# Reading a minibinder interface on a DUF5615 domain-containing protein, one replacement at a time

The most distinctive residue of this site is a tryptophan on a helix of the target, a DUF5615 domain-containing protein from unclassified Betaproteobacteria. It offers a broad aromatic surface, with an arginine one helical turn further on and a proline-rich loop nearby. The binder is a 64-residue minibinder that covers this surface mainly with two helices. Both the structures and the effects described here were computed, the effects from scores of the interface, and none was measured by experiment.

Target sequence: MLLLIDENVPDSVAKFFAARGHEVRFVRDLFPGGTPDPVIATWGNRVSAIVVTWDHDFEHLISRVPKGSKSAFHRLGRISFRCREPRGLELAQRWIASIEFHYEQALSRDDIRMIIQIQENGFKAW

Starting binder sequence, the first baseline: QNEEEKKEELYAEIIIDIVEVLKELGFSKKEIKKYIKKLIKFTAGKNPEFTKRLKKIAKKALKQ

Predicted structure:
Amino acid sequence: MLLLIDENVPDSVAKFFAARGHEVRFVRDLFPGGTPDPVIATWGNRVSAIVVTWDHDFEHLISRVPKGSKSAFHRLGRISFRCREPRGLELAQRWIASIEFHYEQALSRDDIRMIIQIQENGFKAW
Amino acid sequence: QNEEEKKEELYAEIIIDIVEVLKELGFSKKEIKKYIKKLIKFTAGKNPEFTKRLKKIAKKALKQ
């Protein structure tokens, strides 16, 4: 997977994904401070990246793009954490096989748009 | 192609898309100009030809 690591993602989570063999790129290395989430999404969609984020508003912000435009972000994957940050590494480790399974399923559809939410006590995929 | 050249080509291609998404989300022309100037400085650094190229693309996109 090509992962786009949002600001405020714990370094331990990013290092875990890299150690698992995934390519990791940091938002802070690609964009100036204060970059709006839709700009990050635009970049990620262009390169078929998967955004890793703790921002619970990220999905709502990108969904405001009008239906009839490039609004779907057809190539943009998301892994959203809805947990306390100290739990991030444990939950990433717990769900990594499920994450990778959903990524492989997305590839079989000629897109990589997987949408995952990791919660304190659960896992959701779309 | 080297890694810097690929990055430059990517940003040249997506400037239009970035301007369009910001317009669709209700950002003013002034807000978009301010951000794009900041992005170009961050991306192009001290490369005057790449800076000029990105500014030209952004200006055209803002006129749409």

The tryptophan is the target's Trp43, and the arginine is Arg46. In the starting model, the binder's first helix set Leu10 and Ile14 against both, while Glu13 and Asp17 formed salt bridges with Arg46. Further along that helix, Ile18, Leu22 and Leu25 covered the target's Val39, Pro38 and their neighbors. The second helix placed Tyr35, Lys38 and Phe42 over the loop from Phe31 to Pro36.

## Leu25 to Ala with Lys38 to Ser

Leu25 to Ala and Lys38 to Ser in the binder were predicted to leave binding to the target about as it was, so the baseline stayed unchanged. Leu25, late in helix 1, had packed against the target's Pro38, Arg64 and Val65. Ala25 kept only Arg64, to which its backbone also hydrogen-bonded. On helix 2, Lys38 had rested on Pro32 and hydrogen-bonded to the backbone of Gly33, whereas Ser38 made only slight contact with Pro32. The binder's Phe27 gained packing on Arg64, which may have offset part of the loss.

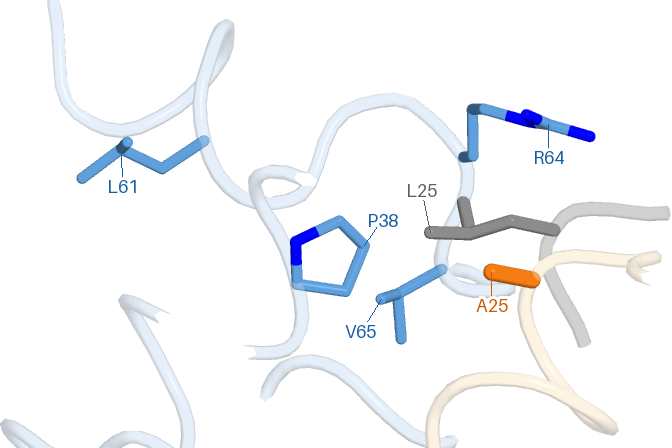
Close-up of Leu25 to Ala, with the old side chain in gray, the new one in orange and the target's Pro38, Leu61, Arg64 and Val65 in blue. Only one of the repeated predictions is pictured each time, with dashes for its possible hydrogen bonds; the text goes by what most predictions agree on, which may be fewer bonds.

## Ile14 to Asn with Ile18 to Leu

With Ile14 to Asn and Ile18 to Leu, the binder was predicted to end up binding far worse, and neither replacement was kept. Ile14, in the middle of helix 1, had packed on the target's Trp43 and Arg46; Asn14 only grazed Leu30 and Trp43. Leu18 exchanged Ile18's contacts with Val39 and Thr42 for Phe31 and Trp43, and the binder's Glu13 lost its salt bridge with Arg46. A polar asparagine is a poor match for tryptophan's largely nonpolar face, which may have contributed, but this mutant cannot separate the two replacements.

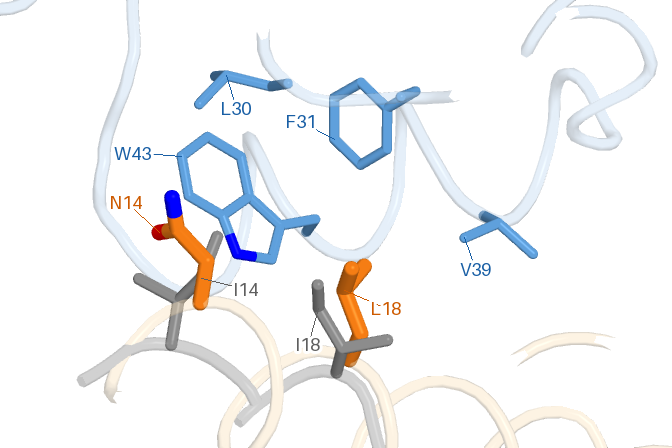
Close-up of Ile14 to Asn and Ile18 to Leu, the old binder laid onto the new pose, with the target's Leu30, Phe31, Val39 and Trp43.

## Ile14 to Leu

Ile14 was next changed to Leu, and the binder was predicted to bind the target as readily as before; the baseline was retained. Leu14 packed on the target's Trp43 and Arg46, just as Ile14 had. The two side chains are equally greasy and nearly the same size, which probably explains the small effect.

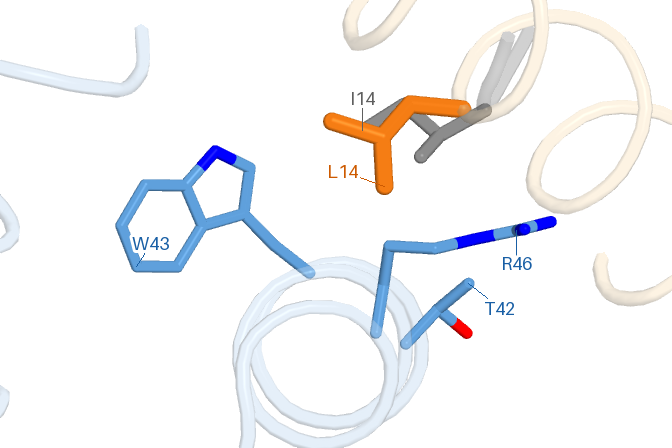
Close-up of Ile14 to Leu beside the target's Thr42, Trp43 and Arg46.

## Leu22 to Ala

Set against the baseline, the Leu22 to Ala mutant was predicted to be worse, and it was dropped. Leu22 sits on helix 1 and had packed on the target's Val39. Ala22 made no steady contact with the target. The likely reason is size: alanine is too short to replace the nonpolar surface that leucine had supplied.

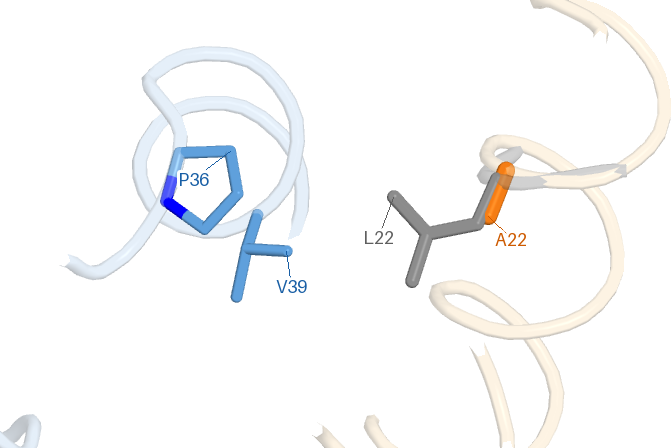
Close-up of Leu22 to Ala near the target's Pro36 and Val39.

## Leu22 to Phe

Leu22 to Phe in the binder was predicted to weaken binding to the target, so Leu22 remained. Phe22 actually touched more of the target than Leu22 had, adding Pro36 and Pro38 to Val39, and the binder's Leu39 gained packing on Phe31. The contacts therefore do not explain the loss. One possibility is that the larger ring fitted this spot at some cost the contact list does not show.

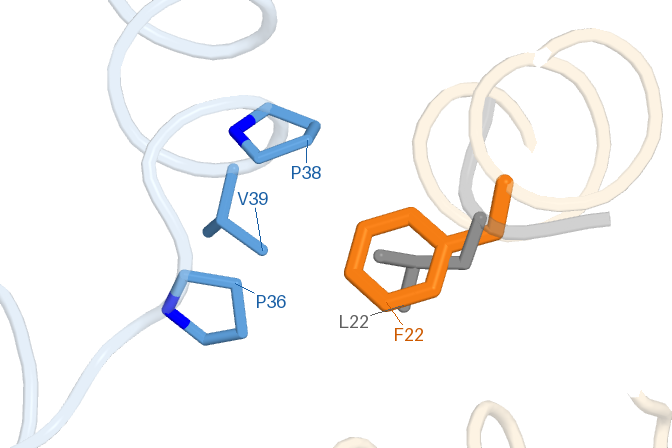
Close-up of Leu22 to Phe with the target's Pro36, Pro38 and Val39.

## Asp17 to Tyr

As for Asp17 to Tyr, the binder was predicted to end up binding worse, and the baseline kept its aspartate. Asp17, on helix 1, had formed a salt bridge with the target's Arg46. Tyr17 only skimmed Thr42 and Arg46. Tyrosine carries no negative charge to answer the arginine, which probably accounts for the drop.

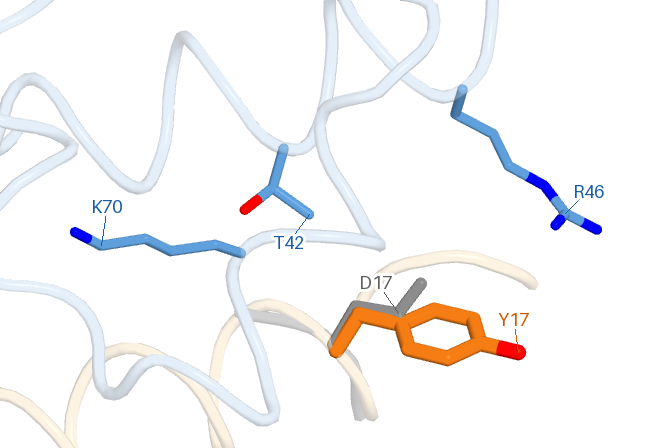
Close-up of Asp17 to Tyr with the target's Thr42, Arg46 and Lys70.

## Lys38 to Gln with Phe42 to Gly

Lys38 to Gln and Phe42 to Gly were made together, and the binder was then predicted to bind the target far less readily; neither was carried forward. Both residues lie on helix 2. Lys38 had contacted the target's Pro32 and the backbone of Gly33, while Phe42 had packed on Asp29, Leu30, Phe31 and Pro32. The mutant's placement on the target could not be modelled reliably, so its new contacts cannot be read. Glycine has no side chain to replace a phenyl ring, a plausible contributor, though the replacements were not separated.

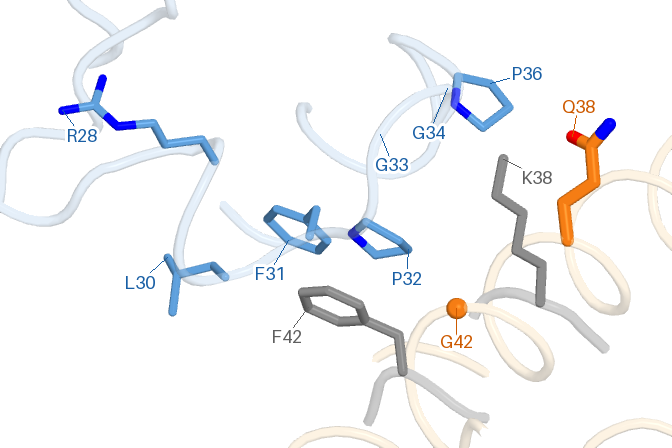
Close-up of Lys38 to Gln and Phe42 to Gly with the target's Arg28, Leu30, Phe31, Pro32, Gly33, Gly34 and Pro36.

## Tyr11 to Lys

Compared with the baseline, the Tyr11 to Lys mutant was predicted to be worse, and it was set aside. Tyr11, near the start of helix 1, had hydrogen-bonded to the backbone of the target's Leu30. Lys11 made no steady contact, and the neighboring Leu10 lost its packing on Val47. Lysine also brought a positive charge to a site that already contains arginines, which may have been unfavorable.

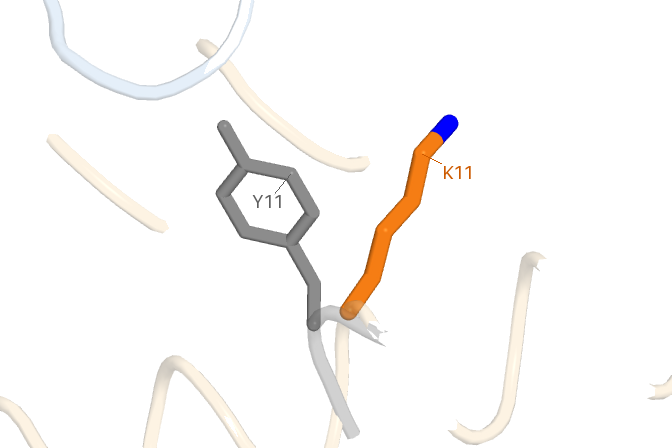
Close-up of Tyr11 to Lys, the old binder laid onto the new pose, with no target residue near enough to be drawn.

## Leu10 to Ile with Asp17 to Glu

Leu10 to Ile and Asp17 to Glu in the binder were predicted to leave binding to the target essentially as it was, and the baseline was not updated. Ile10 kept Leu10's packing on the target's Trp43 and Val47 but lost Arg46. Glu17 packed on Thr42 in place of Asp17's salt bridge with Arg46. Both replacements conserved character, one greasy and the other negatively charged, which may be why the pair was tolerated.

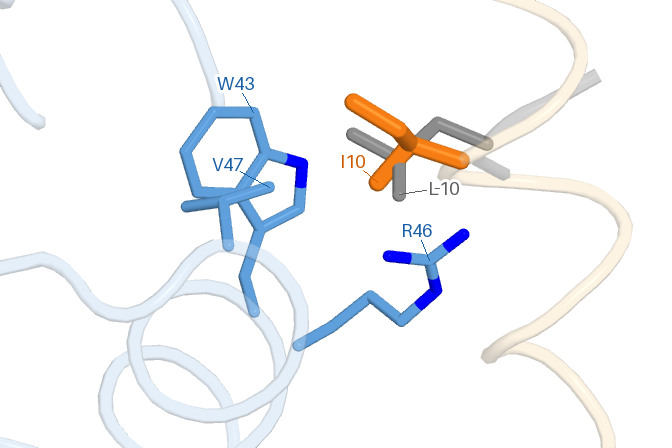
Close-up of Leu10 to Ile with the target's Trp43, Arg46 and Val47.

## Tyr11 to Asn

With Tyr11 to Asn, the binder was predicted to end up binding about as well as before, and Tyr11 stayed in the baseline. Asn11 lost the hydrogen bond to the backbone of the target's Leu30 and made no steady contact of its own. Elsewhere, Ile18 lost Thr42 and Tyr35 lost Pro36. Since Lys11 had lost the same hydrogen bond and fared worse, that bond alone seems not to decide the outcome; asparagine, unlike lysine, is uncharged.

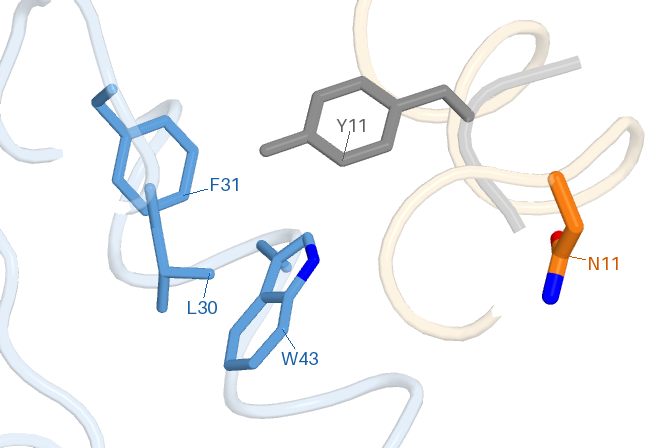
Close-up of Tyr11 to Asn with the target's Leu30, Phe31 and Trp43.

## Leu22 to Tyr

Leu22 was changed to Tyr, and the binder was predicted to bind the target far less readily, so leucine was retained. Leu22 had packed on the target's Val39, but the mutant gave no dependable pose from which to read Tyr22's contacts. Tyrosine is both larger and more polar than leucine, and either property may have suited this nonpolar spot poorly.

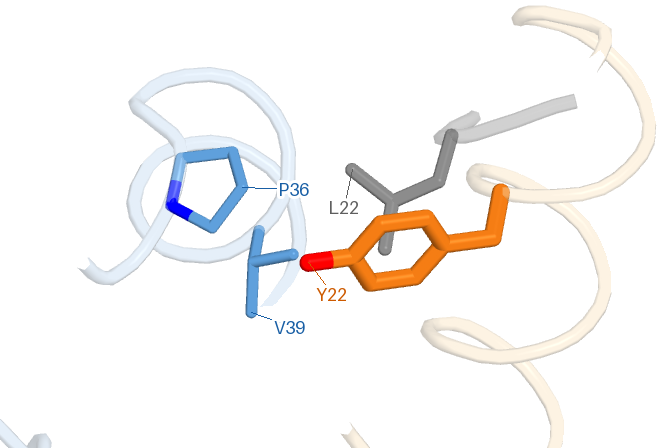
Close-up of Leu22 to Tyr with the target's Pro36 and Val39.

## Phe27 to Tyr

Measured against the baseline, the Phe27 to Tyr mutant was predicted to be better, and Tyr27 was carried forward into a new baseline. Residue 27 lies in the loop between the binder's helices, where Phe27 and Tyr27 alike made only slight contact with the target's Pro36. The visible change was elsewhere: the binder's Tyr11 gained a hydrogen bond to Trp43. The contacts at position 27 itself do not explain the improvement.

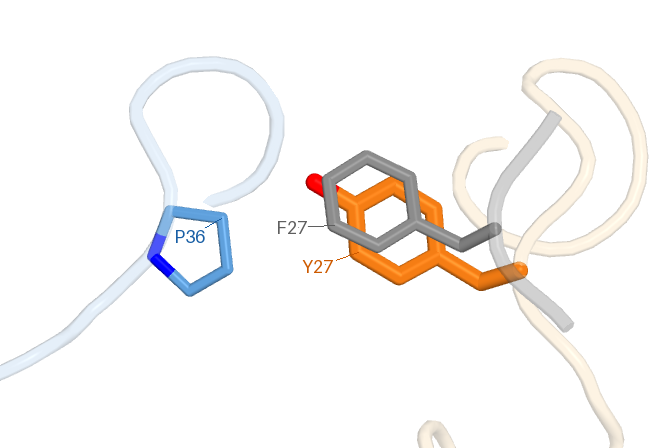
Close-up of Phe27 to Tyr beside the target's Pro36.

## Phe42 to His

Phe42 to His in the binder was predicted to weaken binding to the target, and the baseline with Tyr27 stood. His42 hydrogen-bonded to the backbone of the target's Asp29 and Phe31 and still packed on Leu30, Phe31 and Pro32. Elsewhere, Val21 gained Val65, but Tyr11 lost its hydrogen bond to Trp43 and Glu24 lost its own to Ser69. Histidine is aromatic but more polar than phenylalanine, perhaps a disadvantage on this greasy patch.

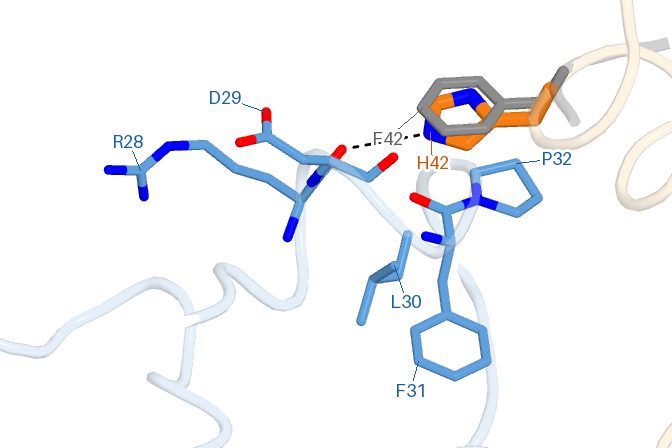
Close-up of Phe42 to His with the target's Arg28, Asp29, Leu30, Phe31 and Pro32.

## Ile18 to Tyr

As for Ile18 to Tyr, the binder was predicted to end up binding far worse, and Ile18 was kept. On helix 1, Ile18 had packed on the target's Val39 and Thr42. No trustworthy pose emerged for the mutant, so Tyr18's contacts remain unknown. Tyrosine's greater bulk may have been hard to accommodate here.

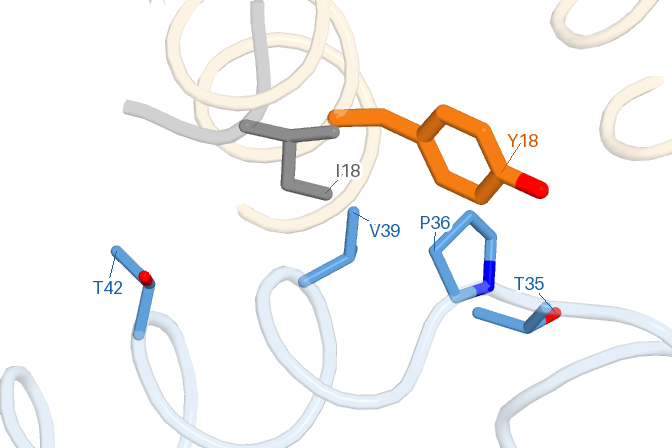
Close-up of Ile18 to Tyr with the target's Thr35, Pro36, Val39 and Thr42.

## Phe42 to Leu

Phe42 was changed to Leu, and the binder was predicted to bind the target less readily; phenylalanine was retained. Leu42 still packed on the target's Leu30, Phe31 and Pro32, but lost Asp29. Leu25 gained Pro36, while Tyr11 lost both its packing and its hydrogen bond to Trp43, and Ile18 lost Thr42. Leucine is nonpolar but lacks an aromatic ring, which may be what was missed.

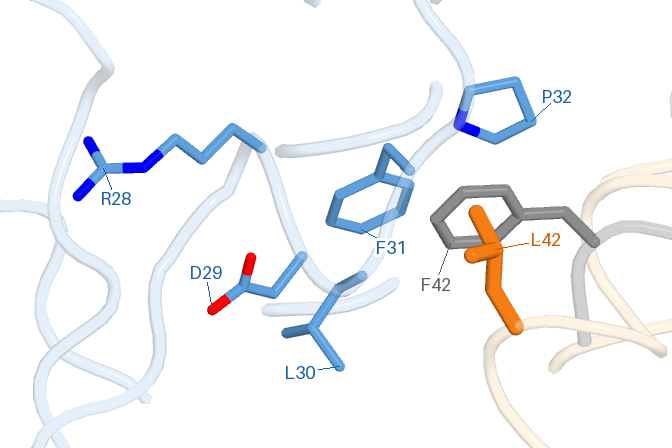
Close-up of Phe42 to Leu with the target's Arg28, Asp29, Leu30, Phe31 and Pro32.

## Glu24 to Arg with Phe42 to Glu

Relative to the baseline, the mutant carrying Glu24 to Arg and Phe42 to Glu was predicted to be far worse, and both replacements were discarded. Glu24, on helix 1, had hydrogen-bonded to the target's Ser69; Arg24 made no steady contact. Glu42 kept only Pro32 of Phe42's four partners, and Tyr11 lost its hydrogen bond to Trp43. A charged side chain suits a greasy patch poorly, a likely contributor, although the share due to Arg24 is unknown.

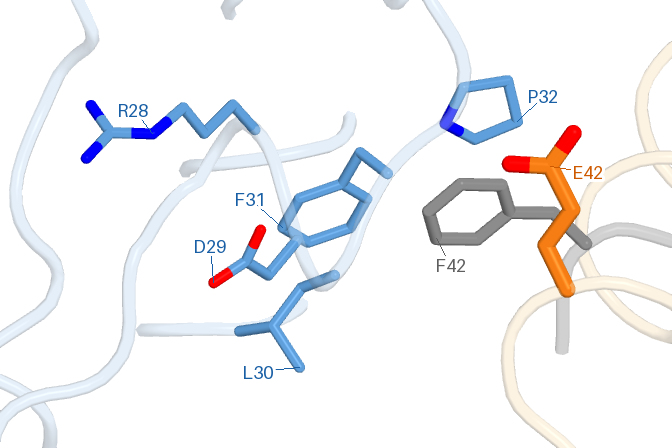
Close-up of Phe42 to Glu with the target's Arg28, Asp29, Leu30, Phe31 and Pro32.

## Ile14 to Leu with Tyr35 to Ile

Ile14 to Leu and Tyr35 to Ile in the binder were predicted to strengthen binding to the target, and both joined the baseline. Leu14 packed on the target's Thr42 and Trp43, and Leu10 gained Arg46. On helix 2, Tyr35 had hydrogen-bonded to the target's Thr35 and packed on Thr35, Pro36 and Val39; Ile35 kept only Pro36. The shorter contact list does not explain the gain. Ile14 to Leu had made little difference alone, which points toward Ile35, but that earlier test lacked Tyr27, so a joint effect remains possible.

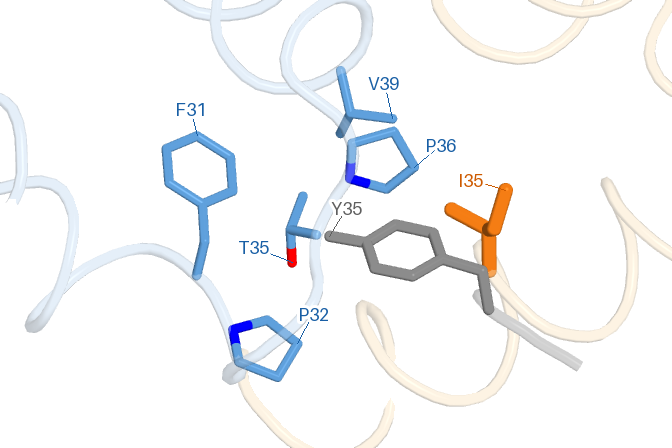
Close-up of Tyr35 to Ile with the target's Phe31, Pro32, Thr35, Pro36 and Val39.

## The best design

The best design was this last baseline, carrying Leu14, Tyr27 and Ile35. It was predicted to bind far better than the starting binder, with a confidently modelled interface.

Final binder sequence: QNEEEKKEELYAELIIDIVEVLKELGYSKKEIKKIIKKLIKFTAGKNPEFTKRLKKIAKKALKQ

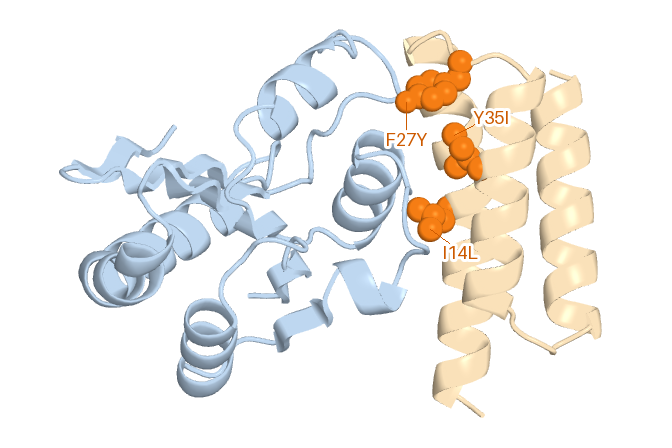
The whole final complex, target in pale blue and binder in pale orange, with the side chains that differ from the start shown as orange spheres.

## What this target wants from a binder

The predictions favored a greasy stripe along helix 1, flanked by negative charge. Positions 10 and 14 called for leucine or isoleucine against the target's Trp43 and its neighbors. Position 22 favored leucine specifically: alanine, phenylalanine and tyrosine all lost ground. At position 18, isoleucine served well and tyrosine did not; leucine was tried only alongside Asn14, so its own effect is unknown.

Near Arg46, an acid at position 17 looked preferable to tyrosine, and Glu13 supplied a second salt bridge, though it was never varied. At position 11, lysine was best avoided; asparagine was tolerated, and tyrosine contacted Trp43 in the final model.

On helix 2, position 42 favored phenylalanine, both aromatic and nonpolar, over the target's Leu30, Phe31 and Pro32. Histidine and leucine each fell short alone, while glycine and glutamate appeared only in much weaker pairs. Isoleucine at position 35 and tyrosine at position 27 belonged to the improved designs, but their contacts do not say why. Positions 25 and 38 seemed more forgiving, since shortening both together cost little in the predictions.